Mutating a nanobody against an M57 metalloprotease

The target is an M57 family metalloprotease from Gynurincola endophyticus: EGDLFISNDHLLQAENYAIQSLNSNEEHYRHVNLVTGLPRVISIRVNASLPASYITATNAAIARYNALGLSLTFTRVTTGGSIVINGVTGTSYLSMSGFPTGGNPYGSIDLNRSYLDTWASNTVVSVITHAIGHCIGFHHTDYYSATACNMDIVSGPSGIPVIIPGIPSSVPSWMNSCISNGMNIPFSVDDVLALNYVY

The starting nanobody, numbered sequentially along its chain, is: QVKLQESGGGLVQPGGSLRLSCASSVPIFSTYVMGWYRQAPGKQRELVAGIYGSTITKYADSVKGRFTISRDDAKNTVFLQMNSLTTEDTAVYYCNALRVKRGLRYDYWGQGTQVTVSS

Predicted structure:
Amino acid sequence: EGDLFISNDHLLQAENYAIQSLNSNEEHYRHVNLVTGLPRVISIRVNASLPASYITATNAAIARYNALGLSLTFTRVTTGGSIVINGVTGTSYLSMSGFPTGGNPYGSIDLNRSYLDTWASNTVVSVITHAIGHCIGFHHTDYYSATACNMDIVSGPSGIPVIIPGIPSSVPSWMNSCISNGMNIPFSVDDVLALNYVY
Amino acid sequence: QVKLQESGGGLVQPGGSLRLSCASSVPIFSTYVMGWYRQAPGKQRELVAGIYGSTITKYADSVKGRFTISRDDAKNTVFLQMNSLTTEDTAVYYCNALRVKRGLRYDYWGQGTQVTVSS
Repeated sequence: EGDLFISNDHLLQAENYAIQSLNSNEEHYRHVNLVTGLPRVISIRVNASLPASYITATNAAIARYNALGLSLTFTRVTTGGSIVINGVTGTSYLSMSGFPTGGNPYGSIDLNRSYLDTWASNTVVSVITHAIGHCIGFHHTDYYSATACNMDIVSGPSGIPVIIPGIPSSVPSWMNSCISNGMNIPFSVDDVLALNYVY
Repeated sequence: QVKLQESGGGLVQPGGSLRLSCASSVPIFSTYVMGWYRQAPGKQRELVAGIYGSTITKYADSVKGRFTISRDDAKNTVFLQMNSLTTEDTAVYYCNALRVKRGLRYDYWGQGTQVTVSS
């Protein structure tokens, strides 16, 4: 509910934000498909075959999202799960996920154990947080950048990313395509705004 | 509705410090991104610092290392500690509360407080 009004100053700033977003080096982007049925609890299961460190990292990623006051919340479960986190080896990418369909989050995240088993814990948390972002409908913020990385694969229908208006990025976003071992990429102020815009 | 009141502006010499306060009429914890903006004569209003929650902060490059944004939840107050001030920091400083939710944007501004850095 909250306070909802539009001031004269707000209307002028809304148009300026739209112009600003068209000129930014990076943007927040969403997929046309989103999770619906808000407010919603999304269950996440970590496949039992994964080392315990992935459970710890998933709990931390969940805590990052649940601290934001979104109309989505996440809970870890040991059976079932709307999203299942799996381990793979021998792939060229760090993770594979996808975009929502039918109002539901993408149902799986594959994590490359060949890299992630030995990476810093906060980096693994950041990779999982990023992959969950795709599962609920967020694209890479550097999607159009010549310096974008191709470190993850996102399944589902292709489509032109939809700009989330008026939310430029001045720091690396949790949805930036690049990450190296040792990095920690918590949510930025702009990430919080983008997440709340959508959810 | 959110009402914001800035205080703590004034005249200060280069190298000095000021602490700005912004009191909010409603609880600001976990719902709003609180921010400080400034506008110098003839220039566009620019972001100085923002904060969400207790640890998620953002600073303009021109103030990094000199300014610190913080909050006191019990007082519904956001602060901007400004150290090592220069004449380039002279501006009207505005407090902002921004909430974005499901396609809607709620944007509230204080009246501003003048900061003047001059010898």

Every structure here, like every gain, loss or tie in binding, is computed rather than measured.

1. Does Val100→Thr, in the binder's CDR3, improve on the starting design, our first reference? Result: yes, it is predicted to bind better, and it becomes the reference. Valine rests against Leu193 and Tyr197 on a target helix. In a shifted pose, threonine keeps that packing and hydrogen-bonds to the backbone of both residues. The gain probably comes from adding a hydroxyl without adding bulk.

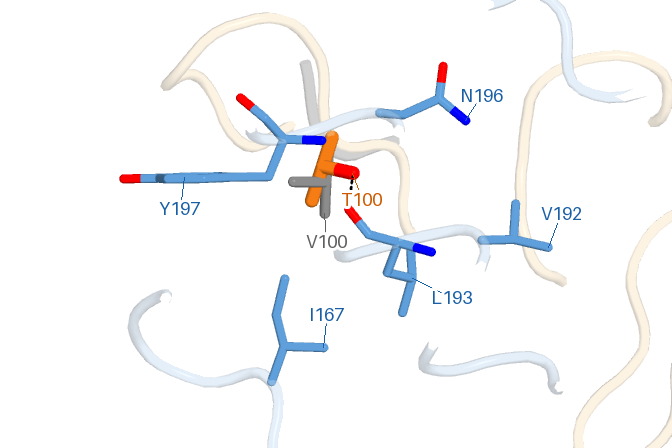
Val100→Thr beside target Leu193 and Tyr197, with the old side chain gray, the new one orange and target residues blue. Throughout, dashed lines are the polar contacts of just the one model drawn; the text follows the consensus of the predictions, so the two can differ.

2. How does Lys101→Leu, also in CDR3, compare with the reference? Result: predicted binding is weaker. Lysine hydrogen-bonds to Ser71 and the Gly69 backbone in a target loop, whereas leucine only grazes target Asn196 and Tyr197. The binder moves, and its Lys58 stops packing against target Asp190. That loop seems to want a hydrogen-bond donor, so lysine stays.

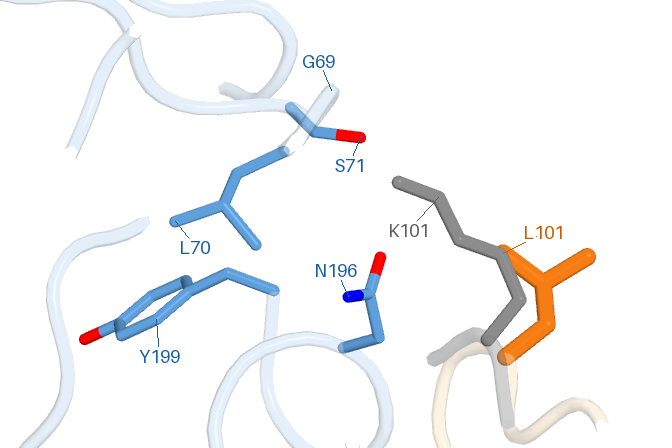
Lys101→Leu with target Gly69, Ser71 and Asn196.

3. True or false: Gly50→Tyr + Thr57→Trp + Arg102→Gln + Gly103→Leu binds about as well as the reference? Result: false, it is predicted to bind far worse. In the reference, CDR2's Gly50 and Thr57 skim target Val189. In CDR3, Arg102 lies against target Leu38 and Tyr199, and both it and Gly103 make backbone hydrogen bonds to the end of the target helix. The candidate cannot be placed reliably, so contacts cannot tell us which mutation hurts.

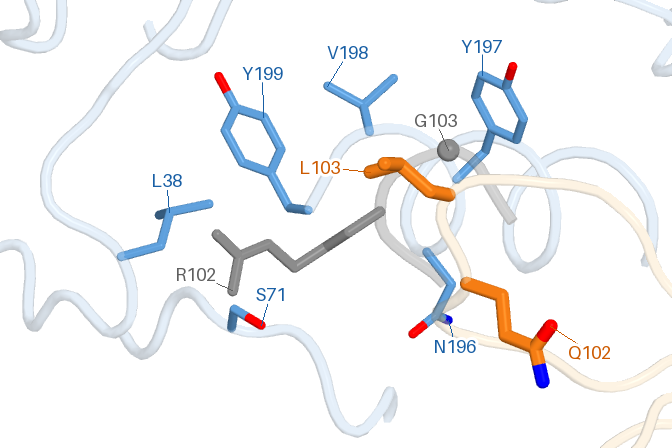
Arg102→Gln + Gly103→Leu laid onto the earlier pose, near target Leu38, Tyr197 and Tyr199.

4. Is Arg105→Thr, in CDR3, a better binder? Result: no, the two are on par in the prediction, and arginine stays. Arginine only brushes target Gly166 and Ile167, and threonine only brushes target Tyr197. The pose changes and binder Lys58 loses its packing on target Asp190, with no evident net cost.

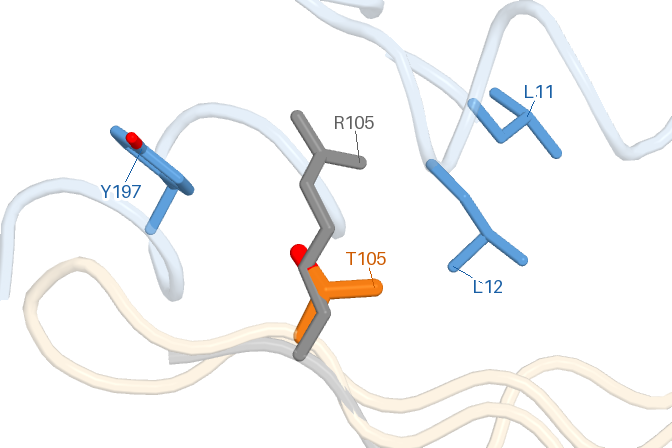
Arg105→Thr near target Leu11, Leu12 and Tyr197, with the old binder laid onto the new pose.

5. What does Thr100→Ile do to binding? Result: the candidate is expected to bind more weakly. Isoleucine still packs against target Leu193 and Tyr197 and even reaches Ile167, but the hydrogen bonds disappear. The pose shifts, and binder Lys58 no longer packs against target Asp190. Extra hydrocarbon apparently cannot replace the hydroxyl, and threonine stays.

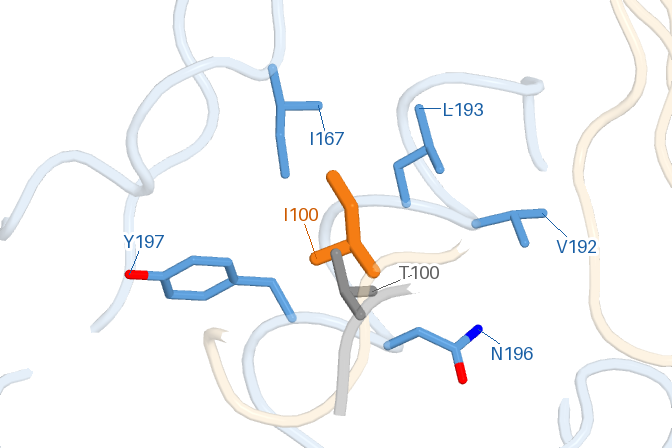
Thr100→Ile among target Ile167, Leu193 and Tyr197.

6. Is it true that Gly50→Ala + Ile56→Gly + Thr100→Trp + Gly103→Tyr matches the reference? Result: no, modelled binding is worse. In the altered pose, Ala50 hardly meets target Val189, much like the glycine it replaces, and Gly56 gives up isoleucine's packing on target Ser188 and Val189. Trp100 packs without threonine's hydrogen bonds, while Tyr103 adds packing on target Tyr197. The losses at binder positions 56 and 100 are plausible causes, but neither is isolated.

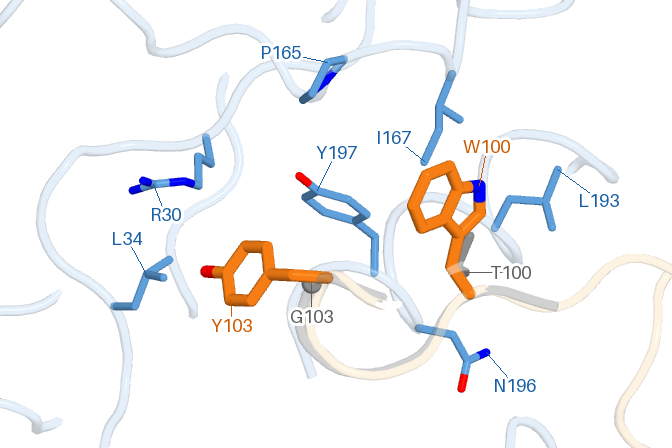
Thr100→Trp + Gly103→Tyr around target Leu193, Asn196 and Tyr197.

7. Does Lys58→Asn, in CDR2, make a better binder? Result: yes, predicted binding improves, and this candidate becomes the reference. Lysine packs against target Val189 and Asp190 and forms a salt bridge with the latter. Asparagine instead nestles against target Val171, Ser188 and Val189 and hydrogen-bonds to the Val189 backbone. A short, neutral amide may fit this spot well enough to outweigh the lost charge pair.

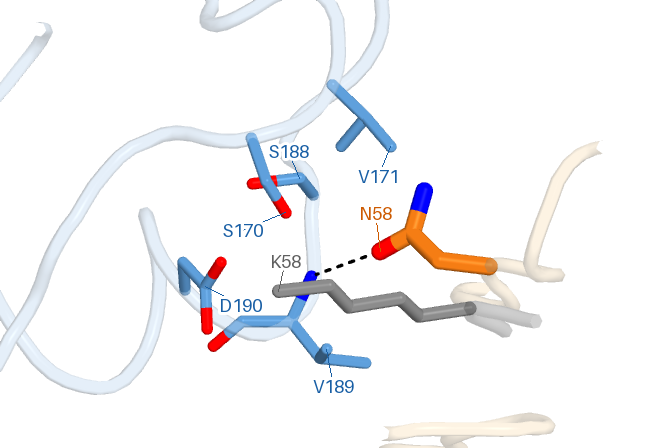
Lys58→Asn with target Val171, Ser188, Val189 and Asp190.

8. How does Gly103→Tyr fare on its own? Result: it is predicted to bind much as the reference does, so glycine stays. The backbone hydrogen bond to target Tyr197 survives, and the new ring packs against that residue without apparent benefit. This suggests that the main chain does the useful work at this CDR3 position.

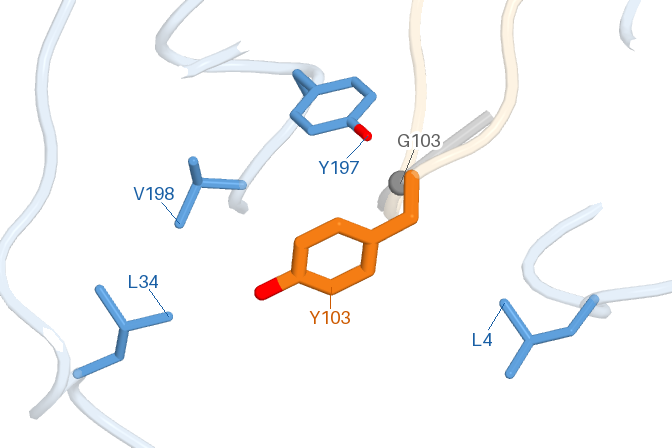
Gly103→Tyr near target Leu34 and Tyr197, with the old binder superimposed on the new pose.

9. True or false: Arg105→Gln and the reference bind about equally? Result: true, as computed, and the reference stands. In the current reference, arginine packs against target Gly166 and hydrogen-bonds to its backbone. Glutamine makes only glancing contact with target Pro165 and Gly166, so that hydrogen bond looks dispensable.

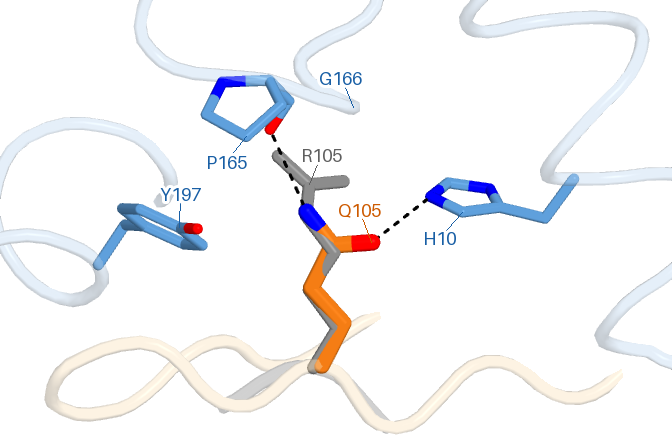
Arg105→Gln near target Pro165 and Gly166, with the old binder laid onto the new pose.

10. Is Asn58→Gly + Leu98→Gly + Arg102→Lys + Leu104→Ile an improvement? Result: no, predicted binding is far poorer. Gly58 has no stable contact, CDR3's Gly98 all but loses target Leu193, and Lys102 lacks arginine's packing and backbone bonds. Binder position 104 remains marginal. As the pose moves, binder Gly103 gains a backbone bond to target Tyr197, but Lys101 loses its bond to target Gly69. With so much stripped away together, we cannot apportion the blame.

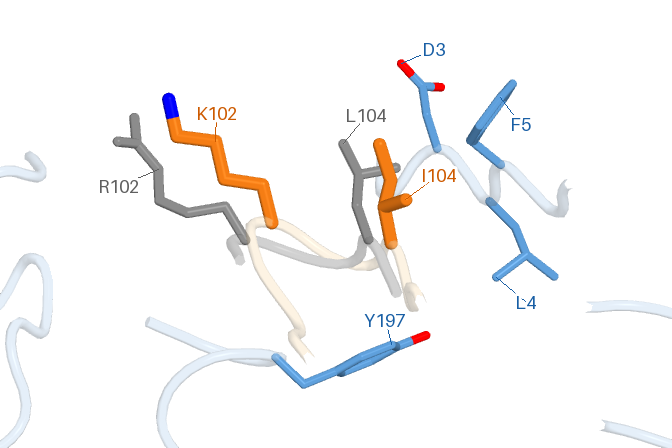
Arg102→Lys + Leu104→Ile near target Leu4, Phe5 and Tyr197, with the old binder overlaid on the new pose.

11. How does Ile56→Arg, in CDR2, compare? Result: it is expected to bind far more weakly, and isoleucine stays. Isoleucine packs across target Phe187, Ser188 and Val189, whereas arginine offers only a hydrogen bond to the Phe187 backbone. The binder repositions, so that its Tyr52 lets go of target Leu68 and its Asn58 leaves target Ser188. A long, charged side chain seems ill suited to this largely nonpolar patch.

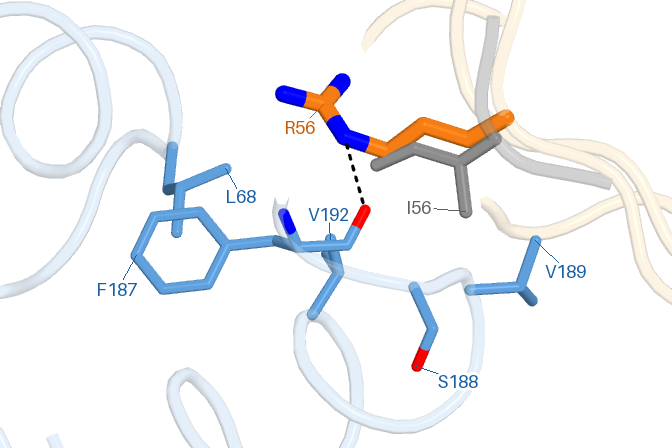
Ile56→Arg near target Leu68, Phe187 and Val189, with the old binder laid onto the new pose.

12. Can we call Tyr52→His + Ile56→Trp + Asn58→Arg + Tyr59→Ile the reference's equal? Result: no, it is predicted to bind much worse. All four mutations lie in CDR2. Tyr52 normally packs against target Leu68 and Val192 and hydrogen-bonds to the Leu68 backbone, Ile56 and Asn58 cover target Ser188 and Val189, and Tyr59 just reaches target Val171. No dependable pose emerges, so disruption of this cluster is only a likely explanation.

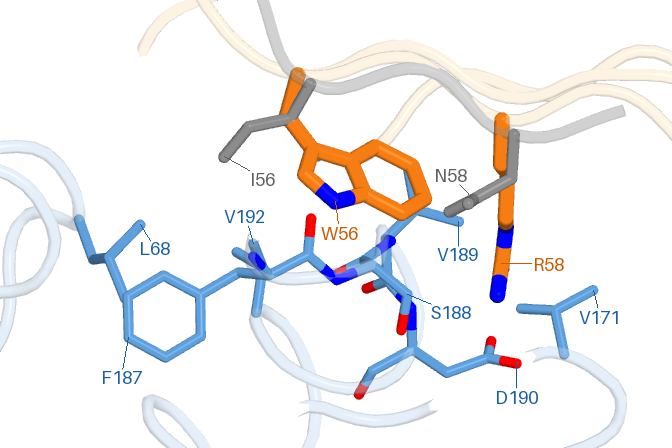
Ile56→Trp + Asn58→Arg laid onto the earlier pose, near target Val171, Phe187 and Val189.

13. Does Ile28→Asp + Ser54→Glu + Arg102→Phe + Leu104→Phe bind better? Result: yes, according to the prediction, and all four mutations enter the reference. Binder positions 28 in CDR1 and 54 in CDR2 make no lasting contact before or after, and 104 still only grazes target Tyr197. Phe102 keeps the backbone bonds and the packing on target Leu38 and Tyr199, and adds Ser71, while binder Lys101 gains a hydrogen bond to target Asn196. The ring may help, but the gain belongs to the set.

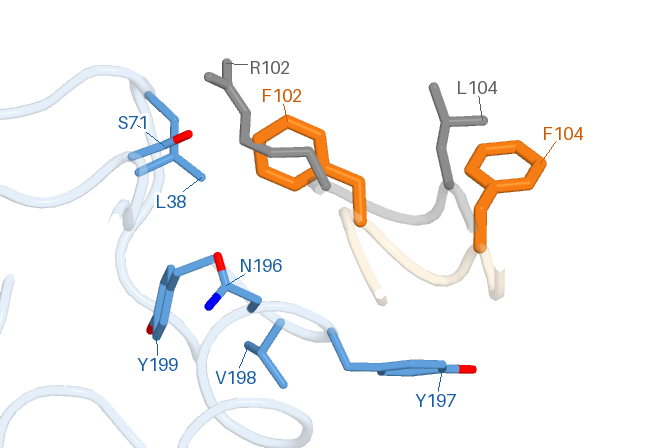
Arg102→Phe + Leu104→Phe with target Leu38, Ser71, Tyr197 and Tyr199.

14. What happens with Ile56→Val? Result: modelled binding is about unchanged, and isoleucine stays. The shorter valine loses target Phe187 but holds Ser188, Val189 and Val192. Set beside the arginine result, this suggests that compact nonpolar packing matters more than reaching target Phe187.

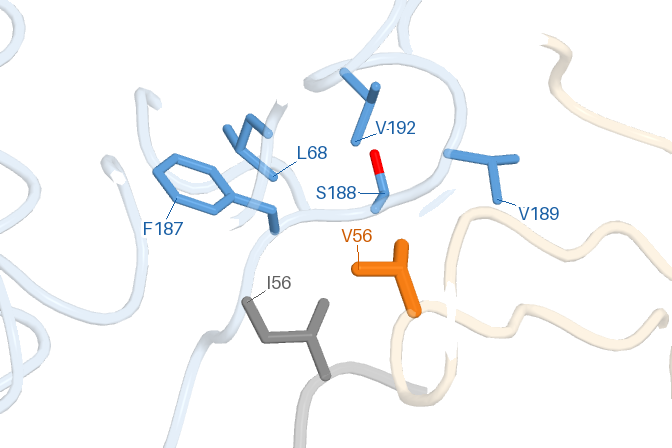
Ile56→Val beside target Phe187, Ser188, Val189 and Val192.

15. True or false: Phe102→Tyr binds about as the reference does? Result: true, they are predicted to be level, and phenylalanine stays. In a shifted pose, tyrosine hydrogen-bonds to target Ser71 and keeps the backbone bonds and the packing on target Ser71 and Tyr199, but leaves Leu38. The polar gain may simply offset the nonpolar loss.

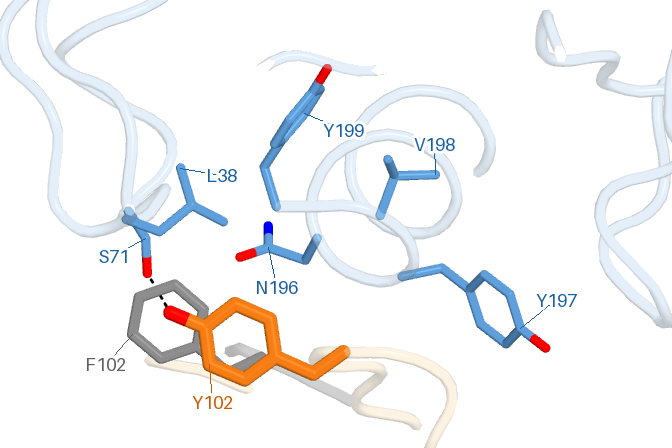
Phe102→Tyr with target Leu38, Ser71 and Tyr199.

16. Is Val33→Phe, in CDR1, a better binder? Result: no, its predicted binding is much weaker. Both side chains rest on target Val189 and Leu193, but with phenylalanine the pose changes. Binder Tyr52, Ile56 and Asn58 lose their packing on target Leu68, Phe187 and Ser188, respectively. The large ring probably wedges CDR2 out of position, and valine stays.

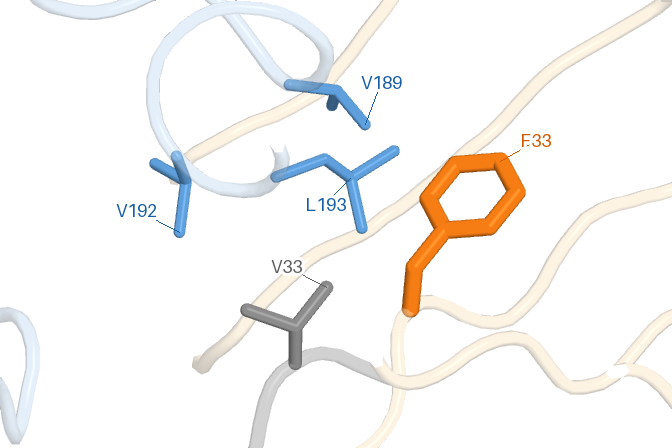
Val33→Phe against target Val189, Val192 and Leu193.

17. How does Arg105→Gly compare with the reference? Result: computed binding is weaker, so arginine stays. The hydrogen bond to the target's Gly166 backbone goes, the pose moves, and glycine makes no consistent contact. Yet threonine and glutamine are tolerated without that bond, so contacts alone do not explain the drop. Perhaps glycine makes CDR3 too flexible.

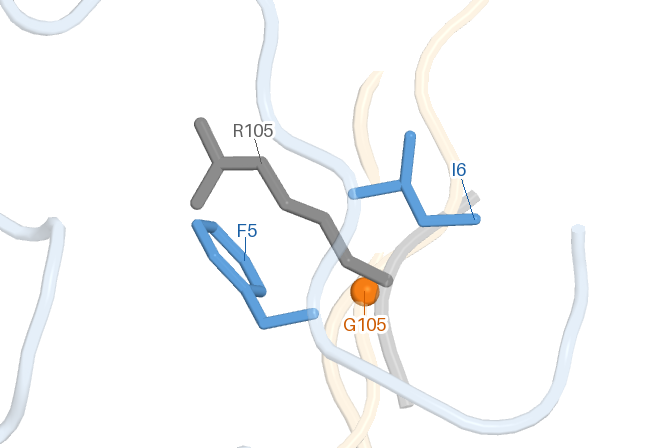
Arg105→Gly near target Phe5 and Ile6, with the old binder superimposed on the new pose.

The best design is candidate 13, which carries Ile28→Asp + Ser54→Glu + Lys58→Asn + Val100→Thr + Arg102→Phe + Leu104→Phe. It is predicted to bind far better than the start, with a confidently modelled interface. Its sequence is: QVKLQESGGGLVQPGGSLRLSCASSVPDFSTYVMGWYRQAPGKQRELVAGIYGETITNYADSVKGRFTISRDDAKNTVFLQMNSLTTEDTAVYYCNALRTKFGFRYDYWGQGTQVTVSS

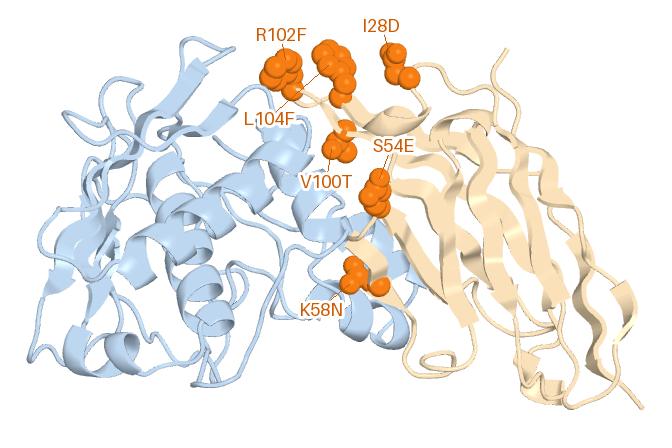
The whole final complex, with the target pale blue, the binder pale orange and side chains that differ from the start as orange spheres.

So what does this target want? The predictions favor a binder that covers the target helix from Val189 to Tyr197 and hydrogen-bonds to available backbone in and around it. On the binder, that means a small nonpolar Val33, isoleucine or valine at 56, and short polar side chains at Asn58 and Thr100. Tyr52 and Leu98 add packing, though neither is tested alone. Toward the target's Ser71 and Tyr199, the predictions favor a donor such as lysine at binder position 101 and accept either phenylalanine or tyrosine at 102, with the backbone of 102 and 103 bonded to the helix end. They argue against bulk at 33, a long charged side chain at 56, purely nonpolar side chains at 100 or 101, and glycine at the otherwise tolerant 105.